# Side-chain requirements of a minibinder against a *Pantoea vagans* FAD/NAD(P)-binding protein

The target was an FAD/NAD(P)-binding protein from *Pantoea vagans*, possibly represented by a single domain, and the binder was a 93-residue minibinder. All structures and binding effects described here were predicted by computation rather than measured.

Target sequence: MKRIAIVDGGMSGISFFLQMLQTSRKYEFTIYEPGNICVNSSINNSSPSALCNTSITVNSLYKDIPEDFLDYLVSQGFSYTPSCFAPRYLLTQYARERYNAACLQAKKLGCKVTIINECVERFSVHHSGMNEVVTGNGTIALYDYVCYSIGPCYQR

Starting binder sequence: GIEKFVKLIFKVMDEFGVPLSKEDKEKILKIAENPKVKKLLKELKDIFKKKKIDASDVASVQQKIIDNVPAKERQLFRQLLIWPPEQAVRLLQ

Here is the predicted structure of the unmutated complex.
Amino acid sequence: MKRIAIVDGGMSGISFFLQMLQTSRKYEFTIYEPGNICVNSSINNSSPSALCNTSITVNSLYKDIPEDFLDYLVSQGFSYTPSCFAPRYLLTQYARERYNAACLQAKKLGCKVTIINECVERFSVHHSGMNEVVTGNGTIALYDYVCYSIGPCYQR
Amino acid sequence: GIEKFVKLIFKVMDEFGVPLSKEDKEKILKIAENPKVKKLLKELKDIFKKKKIDASDVASVQQKIIDNVPAKERQLFRQLLIWPPEQAVRLLQ
Repeated sequence: MKRIAIVDGGMSGISFFLQMLQTSRKYEFTIYEPGNICVNSSINNSSPSALCNTSITVNSLYKDIPEDFLDYLVSQGFSYTPSCFAPRYLLTQYARERYNAACLQAKKLGCKVTIINECVERFSVHHSGMNEVVTGNGTIALYDYVCYSIGPCYQR
Repeated sequence: GIEKFVKLIFKVMDEFGVPLSKEDKEKILKIAENPKVKKLLKELKDIFKKKKIDASDVASVQQKIIDNVPAKERQLFRQLLIWPPEQAVRLLQ
């Protein structure tokens, strides 16, 4: 069973996780998230009325289903259009709902999903050809694949 | 206690701008007094204290909590459990 590290558990990393589950293949996932899954503190500006800075269509967790976030909002009783900007808390709620459902699906598929609340400091190619992941707390582990998530805060 | 844990989840929800009325908070606290729900909330809290967290254990306990909540309050409890109770555990520590 292939071992996959996901760095980190933000929107991009969880989108990758969801898409990997769509393959129905068995994987061992390890998600390195020092904070909270799908919660990006840099986008939180305090009020329930604060809006996302990207449209509903751009915020779908599924690349092949651009309407997924809109469908979620409709299921919750909201009336938005794809070009609208939703309140930020609803994006977080959507992402966490999809993540929770995916964890149940992963169990049904025979996948293992582990969360490690540590920050990855570096990764490199090990002499075995596998990918070595090292955290700030000194944890070292080997993976067949490493998904390095790209988002507003990840490139820094 | 479990009352303190649940109140910390309310604080986390407030910080992220989730609209939750005082009436709804009171309903949640009342339901959390049910011995089966209280036990499961403690199990969830204990899972989030671990160094390595099995995500399927989290999801399974969360589903058991929902199954033991009265049908008309299940959506309210789903919202409670979606917001990050792991952050509430960090605040307890």

The site comprised a helical face of the target running from Tyr89 to Lys107, a strand from Val113 to Ile116, and a loop containing Gly35, Asn36 and Val39. The binder met it through helices 4 and 5 and nearby loops. Each design made one edit to the binder and was compared with the running best, initially the starting sequence.

## The target's loop and strand

The variant with Arg90 to Phe, in helix 5, showed a large loss in predicted affinity. Arginine had rested against the target's Gly35 and hydrogen-bonded to its backbone and to Asn36. Phenylalanine has no side-chain donor and made no stable contact, suggesting that this loop needed a polar partner.

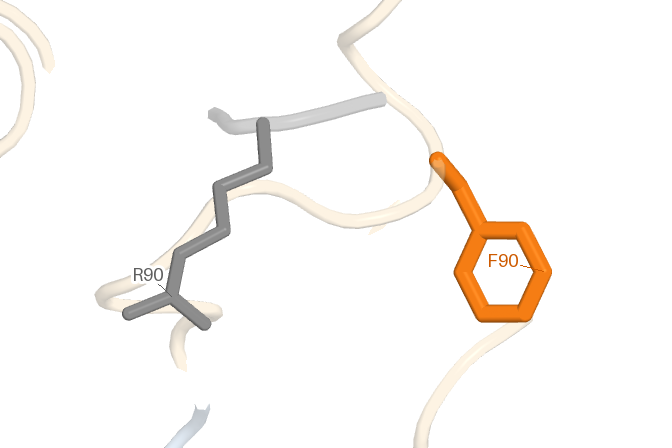
Arg90 to Phe, with the old binder overlaid on the new pose and no target residue near enough to draw; close-ups show old side chains in gray, new ones in orange and target residues in blue. These views use one predicted model apiece and draw its polar contacts as dashes; only those that persist from model to model count as bonds in the text.

When loop residue Lys52 was changed to Val, predicted affinity fell. Lysine had lain against the target's Thr114 and Ile116, whereas valine only grazed the strand, probably lacking the reach of lysine's flexible chain. A new backbone hydrogen bond from binder Lys51 to target Asn117 did not compensate.

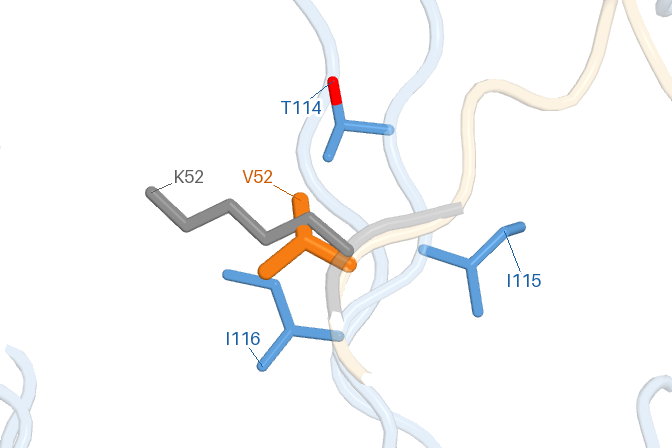
Lys52 to Val beside target Thr114, Ile115 and Ile116.

With Arg90 to Asn, the modelled interaction suffered, though less than with phenylalanine. Asparagine can donate hydrogen bonds, yet it kept none of arginine's contacts with the target's Gly35 and Asn36. The position appeared to need length as well as polarity.

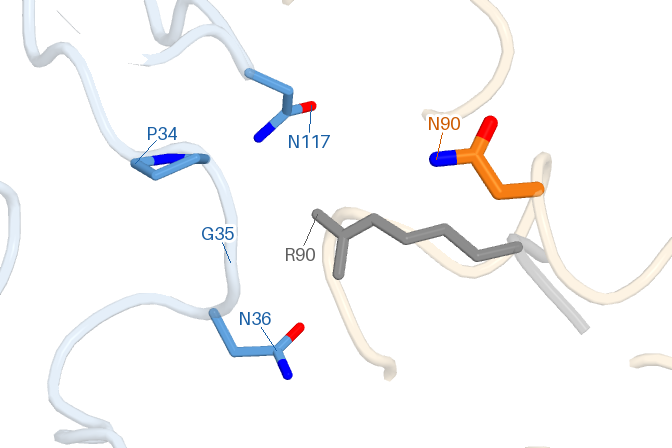
Arg90 to Asn near target Pro34, Gly35, Asn36 and Asn117.

## Helix 4 and the preceding loop

The predicted affinity conferred by Ser60 to Leu, in helix 4, trailed far behind that of the running best. Serine had hydrogen-bonded to the target's Lys107. Leucine cannot do so and needs more room, but no reliable pose emerged to confirm either explanation.

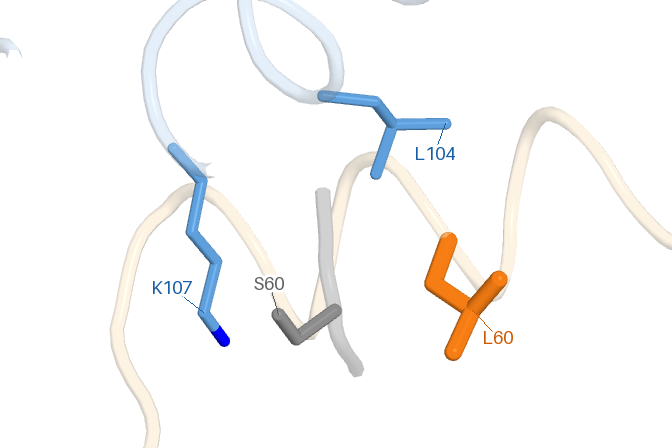
Ser60 to Leu beside target Leu104 and Lys107.

The Ala55 to Ile variant, also in helix 4, showed a large computed loss in affinity. Alanine had nestled against the target's Cys103, Val113 and Ile115, its backbone hydrogen-bonded to that of Val113. The variant could not be placed with confidence. Isoleucine branches at the β-carbon, which may have crowded this close backbone approach.

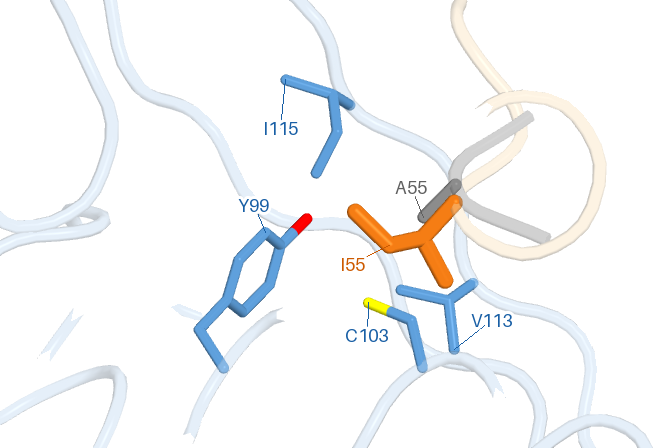
Ala55 to Ile, overlaid on the earlier pose, with target Tyr99, Cys103, Val113 and Ile115.

Changing loop residue Lys51 to His lowered predicted affinity sharply. Lysine had only brushed the target from Ile115 to Glu118, and the variant gave no dependable pose. Such light contacts did not explain the loss.

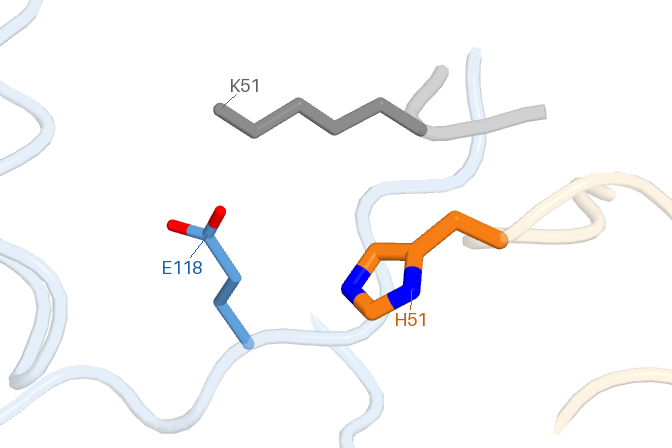
Lys51 to His, overlaid on the earlier pose, near target Glu118.

With Ala55 to Trp, the predicted interaction was essentially unaffected, and the running best stayed in place. Tryptophan retained the backbone bond to the target's Val113 and the packing on Cys103 and Ile115, while reaching Tyr99 and hydrogen-bonding to Asn100. Bulk was thus tolerable, perhaps because tryptophan is unbranched at the β-carbon, but the added contacts brought no clear benefit.

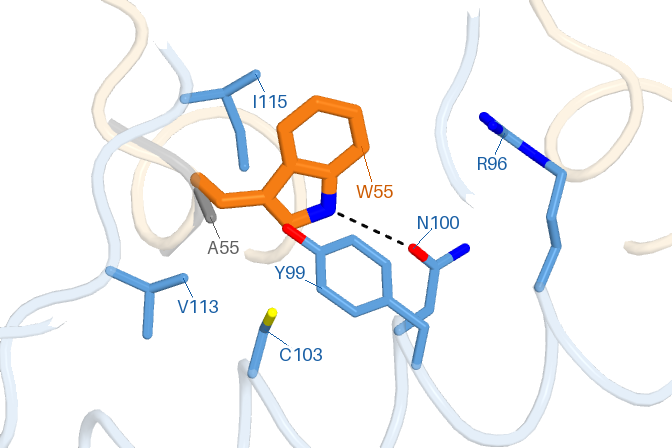
Ala55 to Trp among target Tyr99, Asn100, Cys103, Val113 and Ile115.

## The surface around the target's Tyr89

The predicted affinity conferred by Gly17 to Trp, in a binder loop, exceeded that of the running best, and the edit was carried forward. Glycine had scarcely met the target's Ser46, Pro48 and Tyr89. Tryptophan packed against Asn45, Ser47 and Pro48 and hydrogen-bonded to the Asn45 backbone, plausibly covering surface that glycine left bare. Binder Ser56 also gained a hydrogen bond to the target's Cys103 backbone.

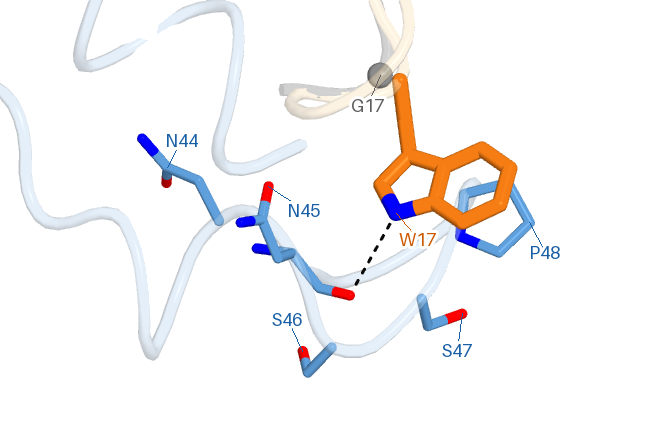
Gly17 to Trp beside the target segment from Asn44 to Pro48.

The variant adding Trp83 to Phe, in helix 5, showed a gain in predicted affinity and became the running best. Tryptophan had packed on the target's Tyr89, Thr92 and Gln93, hydrogen-bonding to the last; phenylalanine instead met Asn36 and Val39. Binder Trp17 now lay on Tyr89 and Thr92, and binder Ala59 reached target Asn100, although the binder's Phe16, Pro19 and Pro84 lost packing. The smaller ring may have made room for Trp17.

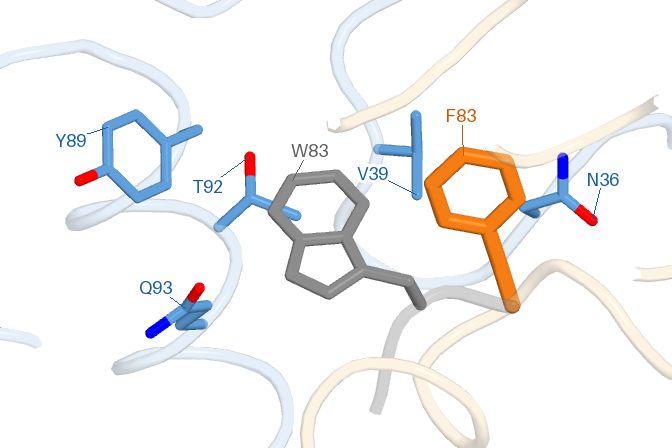
Trp83 to Phe among target Asn36, Val39, Tyr89, Thr92 and Gln93.

## The strand and the helical face

With Lys52 changed to Ile, computed affinity fell steeply. Like valine, isoleucine made only glancing contact with the strand where lysine had packed on the target's Thr114 and Ile116. Greater hydrophobicity apparently could not replace a long, unbranched chain.

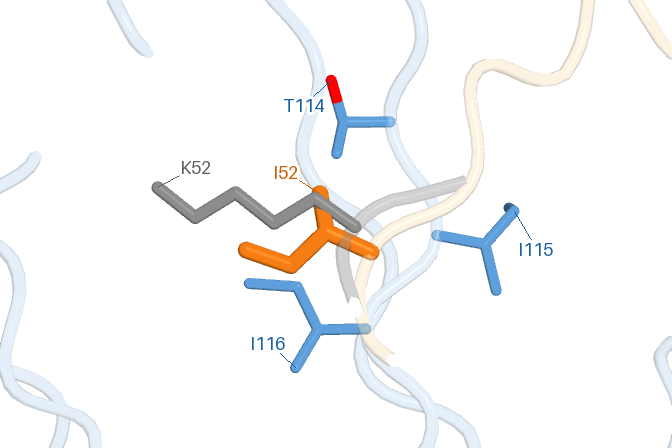
Lys52 to Ile beside target Thr114, Ile115 and Ile116.

The modelled interaction suffered with Ser56 to Asn, in helix 4. Asparagine still packed on the target's Lys107 but exchanged serine's hydrogen bond to the Cys103 backbone for bonds to the Cys111 and Val113 backbones. Binder Gln62 and Gln79 lost their hydrogen bonds to target Asn100 and Gln93, respectively, suggesting that the longer side chain shifted the binder.

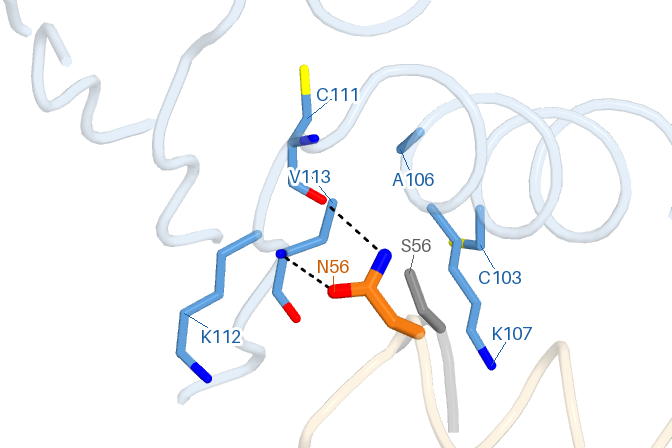
Ser56 to Asn among target Cys103, Lys107, Cys111 and Val113.

The affinity predicted for Ile82 to Ser, in helix 5, lay far below that of the running best. The binder's backbone still hydrogen-bonded to the target's Arg96, but isoleucine's packing on Gln93 and Arg96 vanished. These polar residues have aliphatic stems, which serine was probably too small and polar to cover.

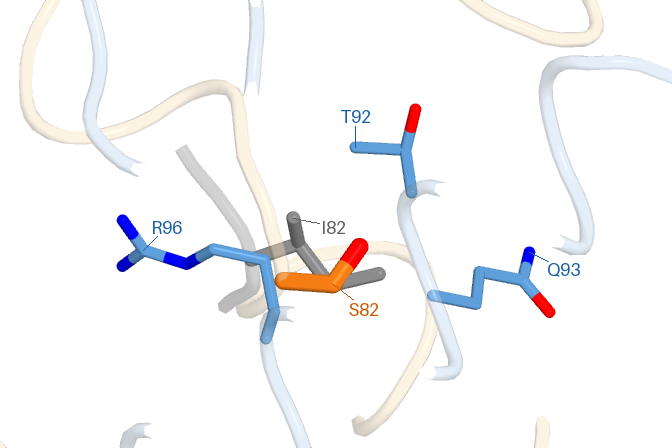
Ile82 to Ser beside target Thr92, Gln93 and Arg96.

The Gln75 to Lys variant, in helix 5, showed no appreciable change in predicted affinity and was not retained. Both side chains only skimmed the target's Gln76, consistent with a peripheral position. Elsewhere, binder Phe16 and Pro19 replaced Trp17 on the target's Thr92 and Tyr89.

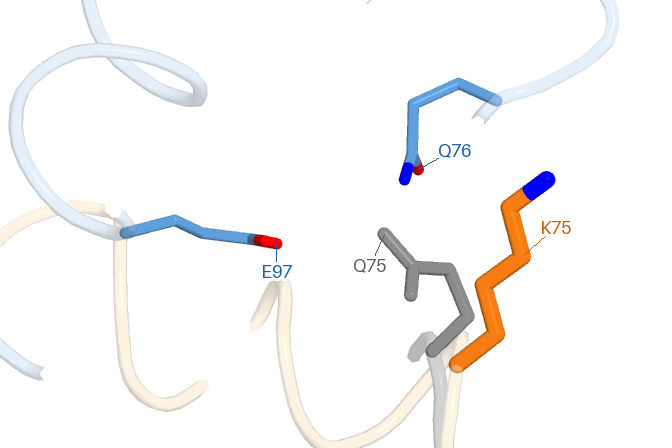
Gln75 to Lys near target Gln76 and Glu97.

When Ala55 was changed to Val, predicted affinity dropped heavily. No trustworthy pose replaced alanine's fit against the target's Cys103, Val113 and Ile115. Valine is far smaller than the tolerated tryptophan but shares isoleucine's β-branch, so branching, which also disfavors helices, was a likelier obstacle than volume.

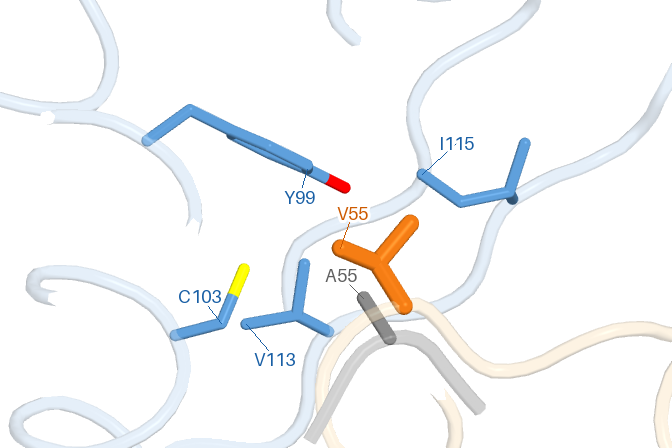
Ala55 to Val, overlaid on the earlier pose, with target Tyr99, Cys103, Val113 and Ile115.

The computed interaction suffered greatly with Ser60 to Glu. In the running best, serine only brushed the target's Leu104; glutamate packed on Lys107 and formed a salt bridge with it. However, binder Trp17, Ala59 and Gln79 lost contacts with target Tyr89, Asn100 and Gln93, respectively. Together with the leucine result, this suggested that position 60 needed to stay small.

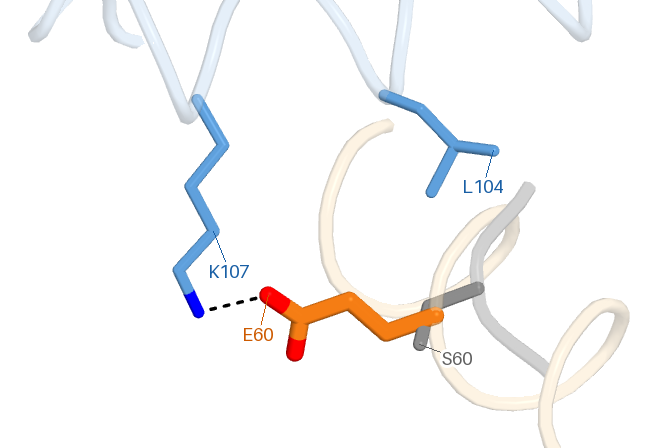
Ser60 to Glu beside target Leu104 and Lys107.

The predicted affinity conferred by Ile82 to His fell well short of the running best. Histidine preserved the backbone bond to the target's Arg96, hydrogen-bonded to Glu97 and packed on Glu97 and Asn100. It gave up isoleucine's packing on Gln93 and Arg96, which these new contacts apparently could not replace.

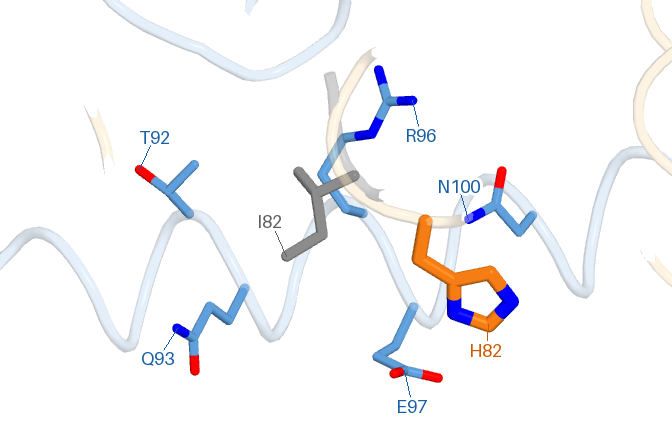
Ile82 to His among target Gln93, Arg96, Glu97 and Asn100.

The Ile82 to Asp variant showed a large loss in predicted affinity. Aspartate packed on the target's Arg96 and formed a salt bridge with it, but lost the Gln93 packing and the backbone hydrogen bond. As with serine and histidine, binder Gln79 also lost its bond to target Gln93. All three polar replacements pointed to a preference for hydrophobic cover here.

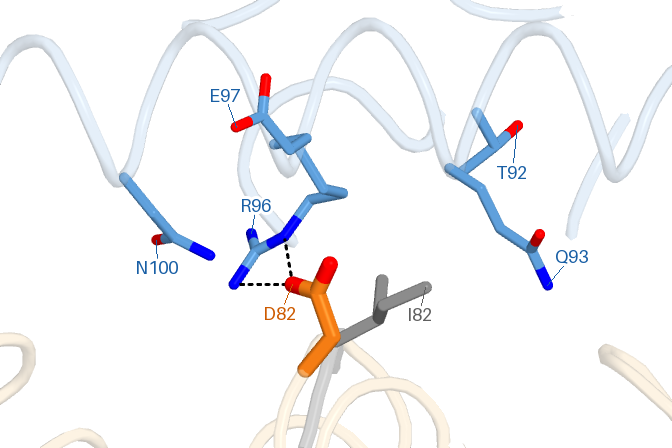
Ile82 to Asp among target Thr92, Gln93, Arg96 and Glu97.

Changing Glu86 to Lys, in helix 5, reduced predicted affinity severely. Glutamate had only light contact with the target's Gly35, Asn36 and Asn117 in the running best, and the variant's pose was uncertain. Glu86 had formed a salt bridge with target Arg96 in the starting design and several variants, so charge repulsion was a plausible but unconfirmed cause.

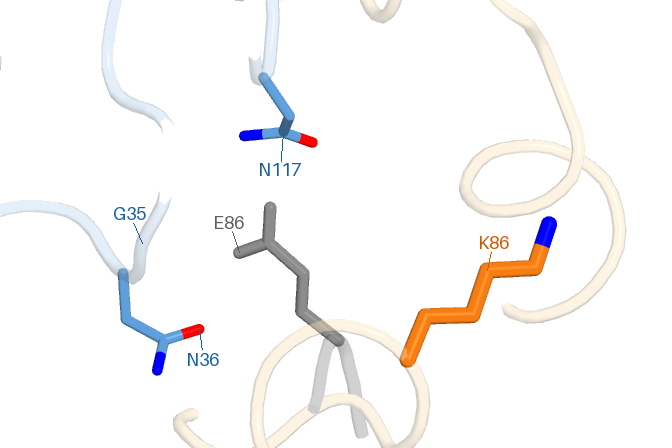
Glu86 to Lys, overlaid on the earlier pose, near target Gly35, Asn36 and Asn117.

## What the target asks of a binder

The best design overall combined Gly17 to Trp with Trp83 to Phe. It was predicted to bind better than the starting design, with a confidently modelled interface.

Final binder sequence: GIEKFVKLIFKVMDEFWVPLSKEDKEKILKIAENPKVKKLLKELKDIFKKKKIDASDVASVQQKIIDNVPAKERQLFRQLLIFPPEQAVRLLQ

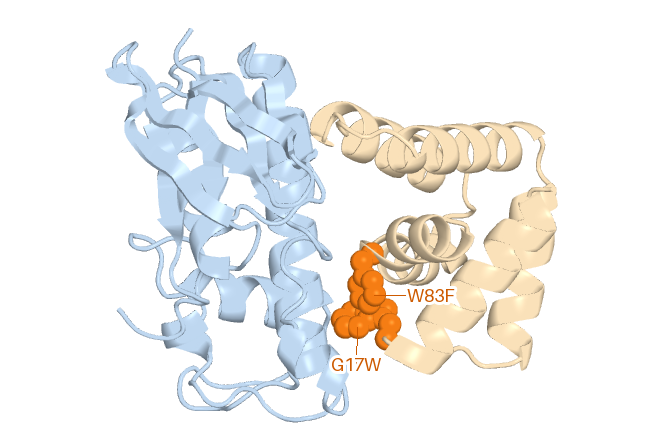
The final complex, with the target in pale blue, the binder in pale orange and side chains differing from the start as orange spheres.

The predictions favored a pair of aromatic binder residues: Trp17 on the target's Tyr89 and Thr92, and Phe83 on Asn36 and Val39. They also favored hydrophobic Ile82 over the target's Gln93 and Arg96, and a long hydrogen-bond donor, Arg90, at its Gly35 and Asn36. Along the target's strand, binder Ile53 and Ala55 supplied backbone hydrogen bonds, while the long chain of Lys52 covered Thr114 and Ile116. Helix 4 fared best with small serines at 56 and 60, and accepted alanine or tryptophan at 55.

The predictions disfavored β-branched residues at binder positions 52 and 55, larger residues at 56 and 60, polar residues at 82, and short or nonpolar ones at 90. They also argued against histidine at 51 and lysine at 86, despite the light contacts there. A new salt bridge or hydrogen bond was generally not favored when it came at the cost of existing packing.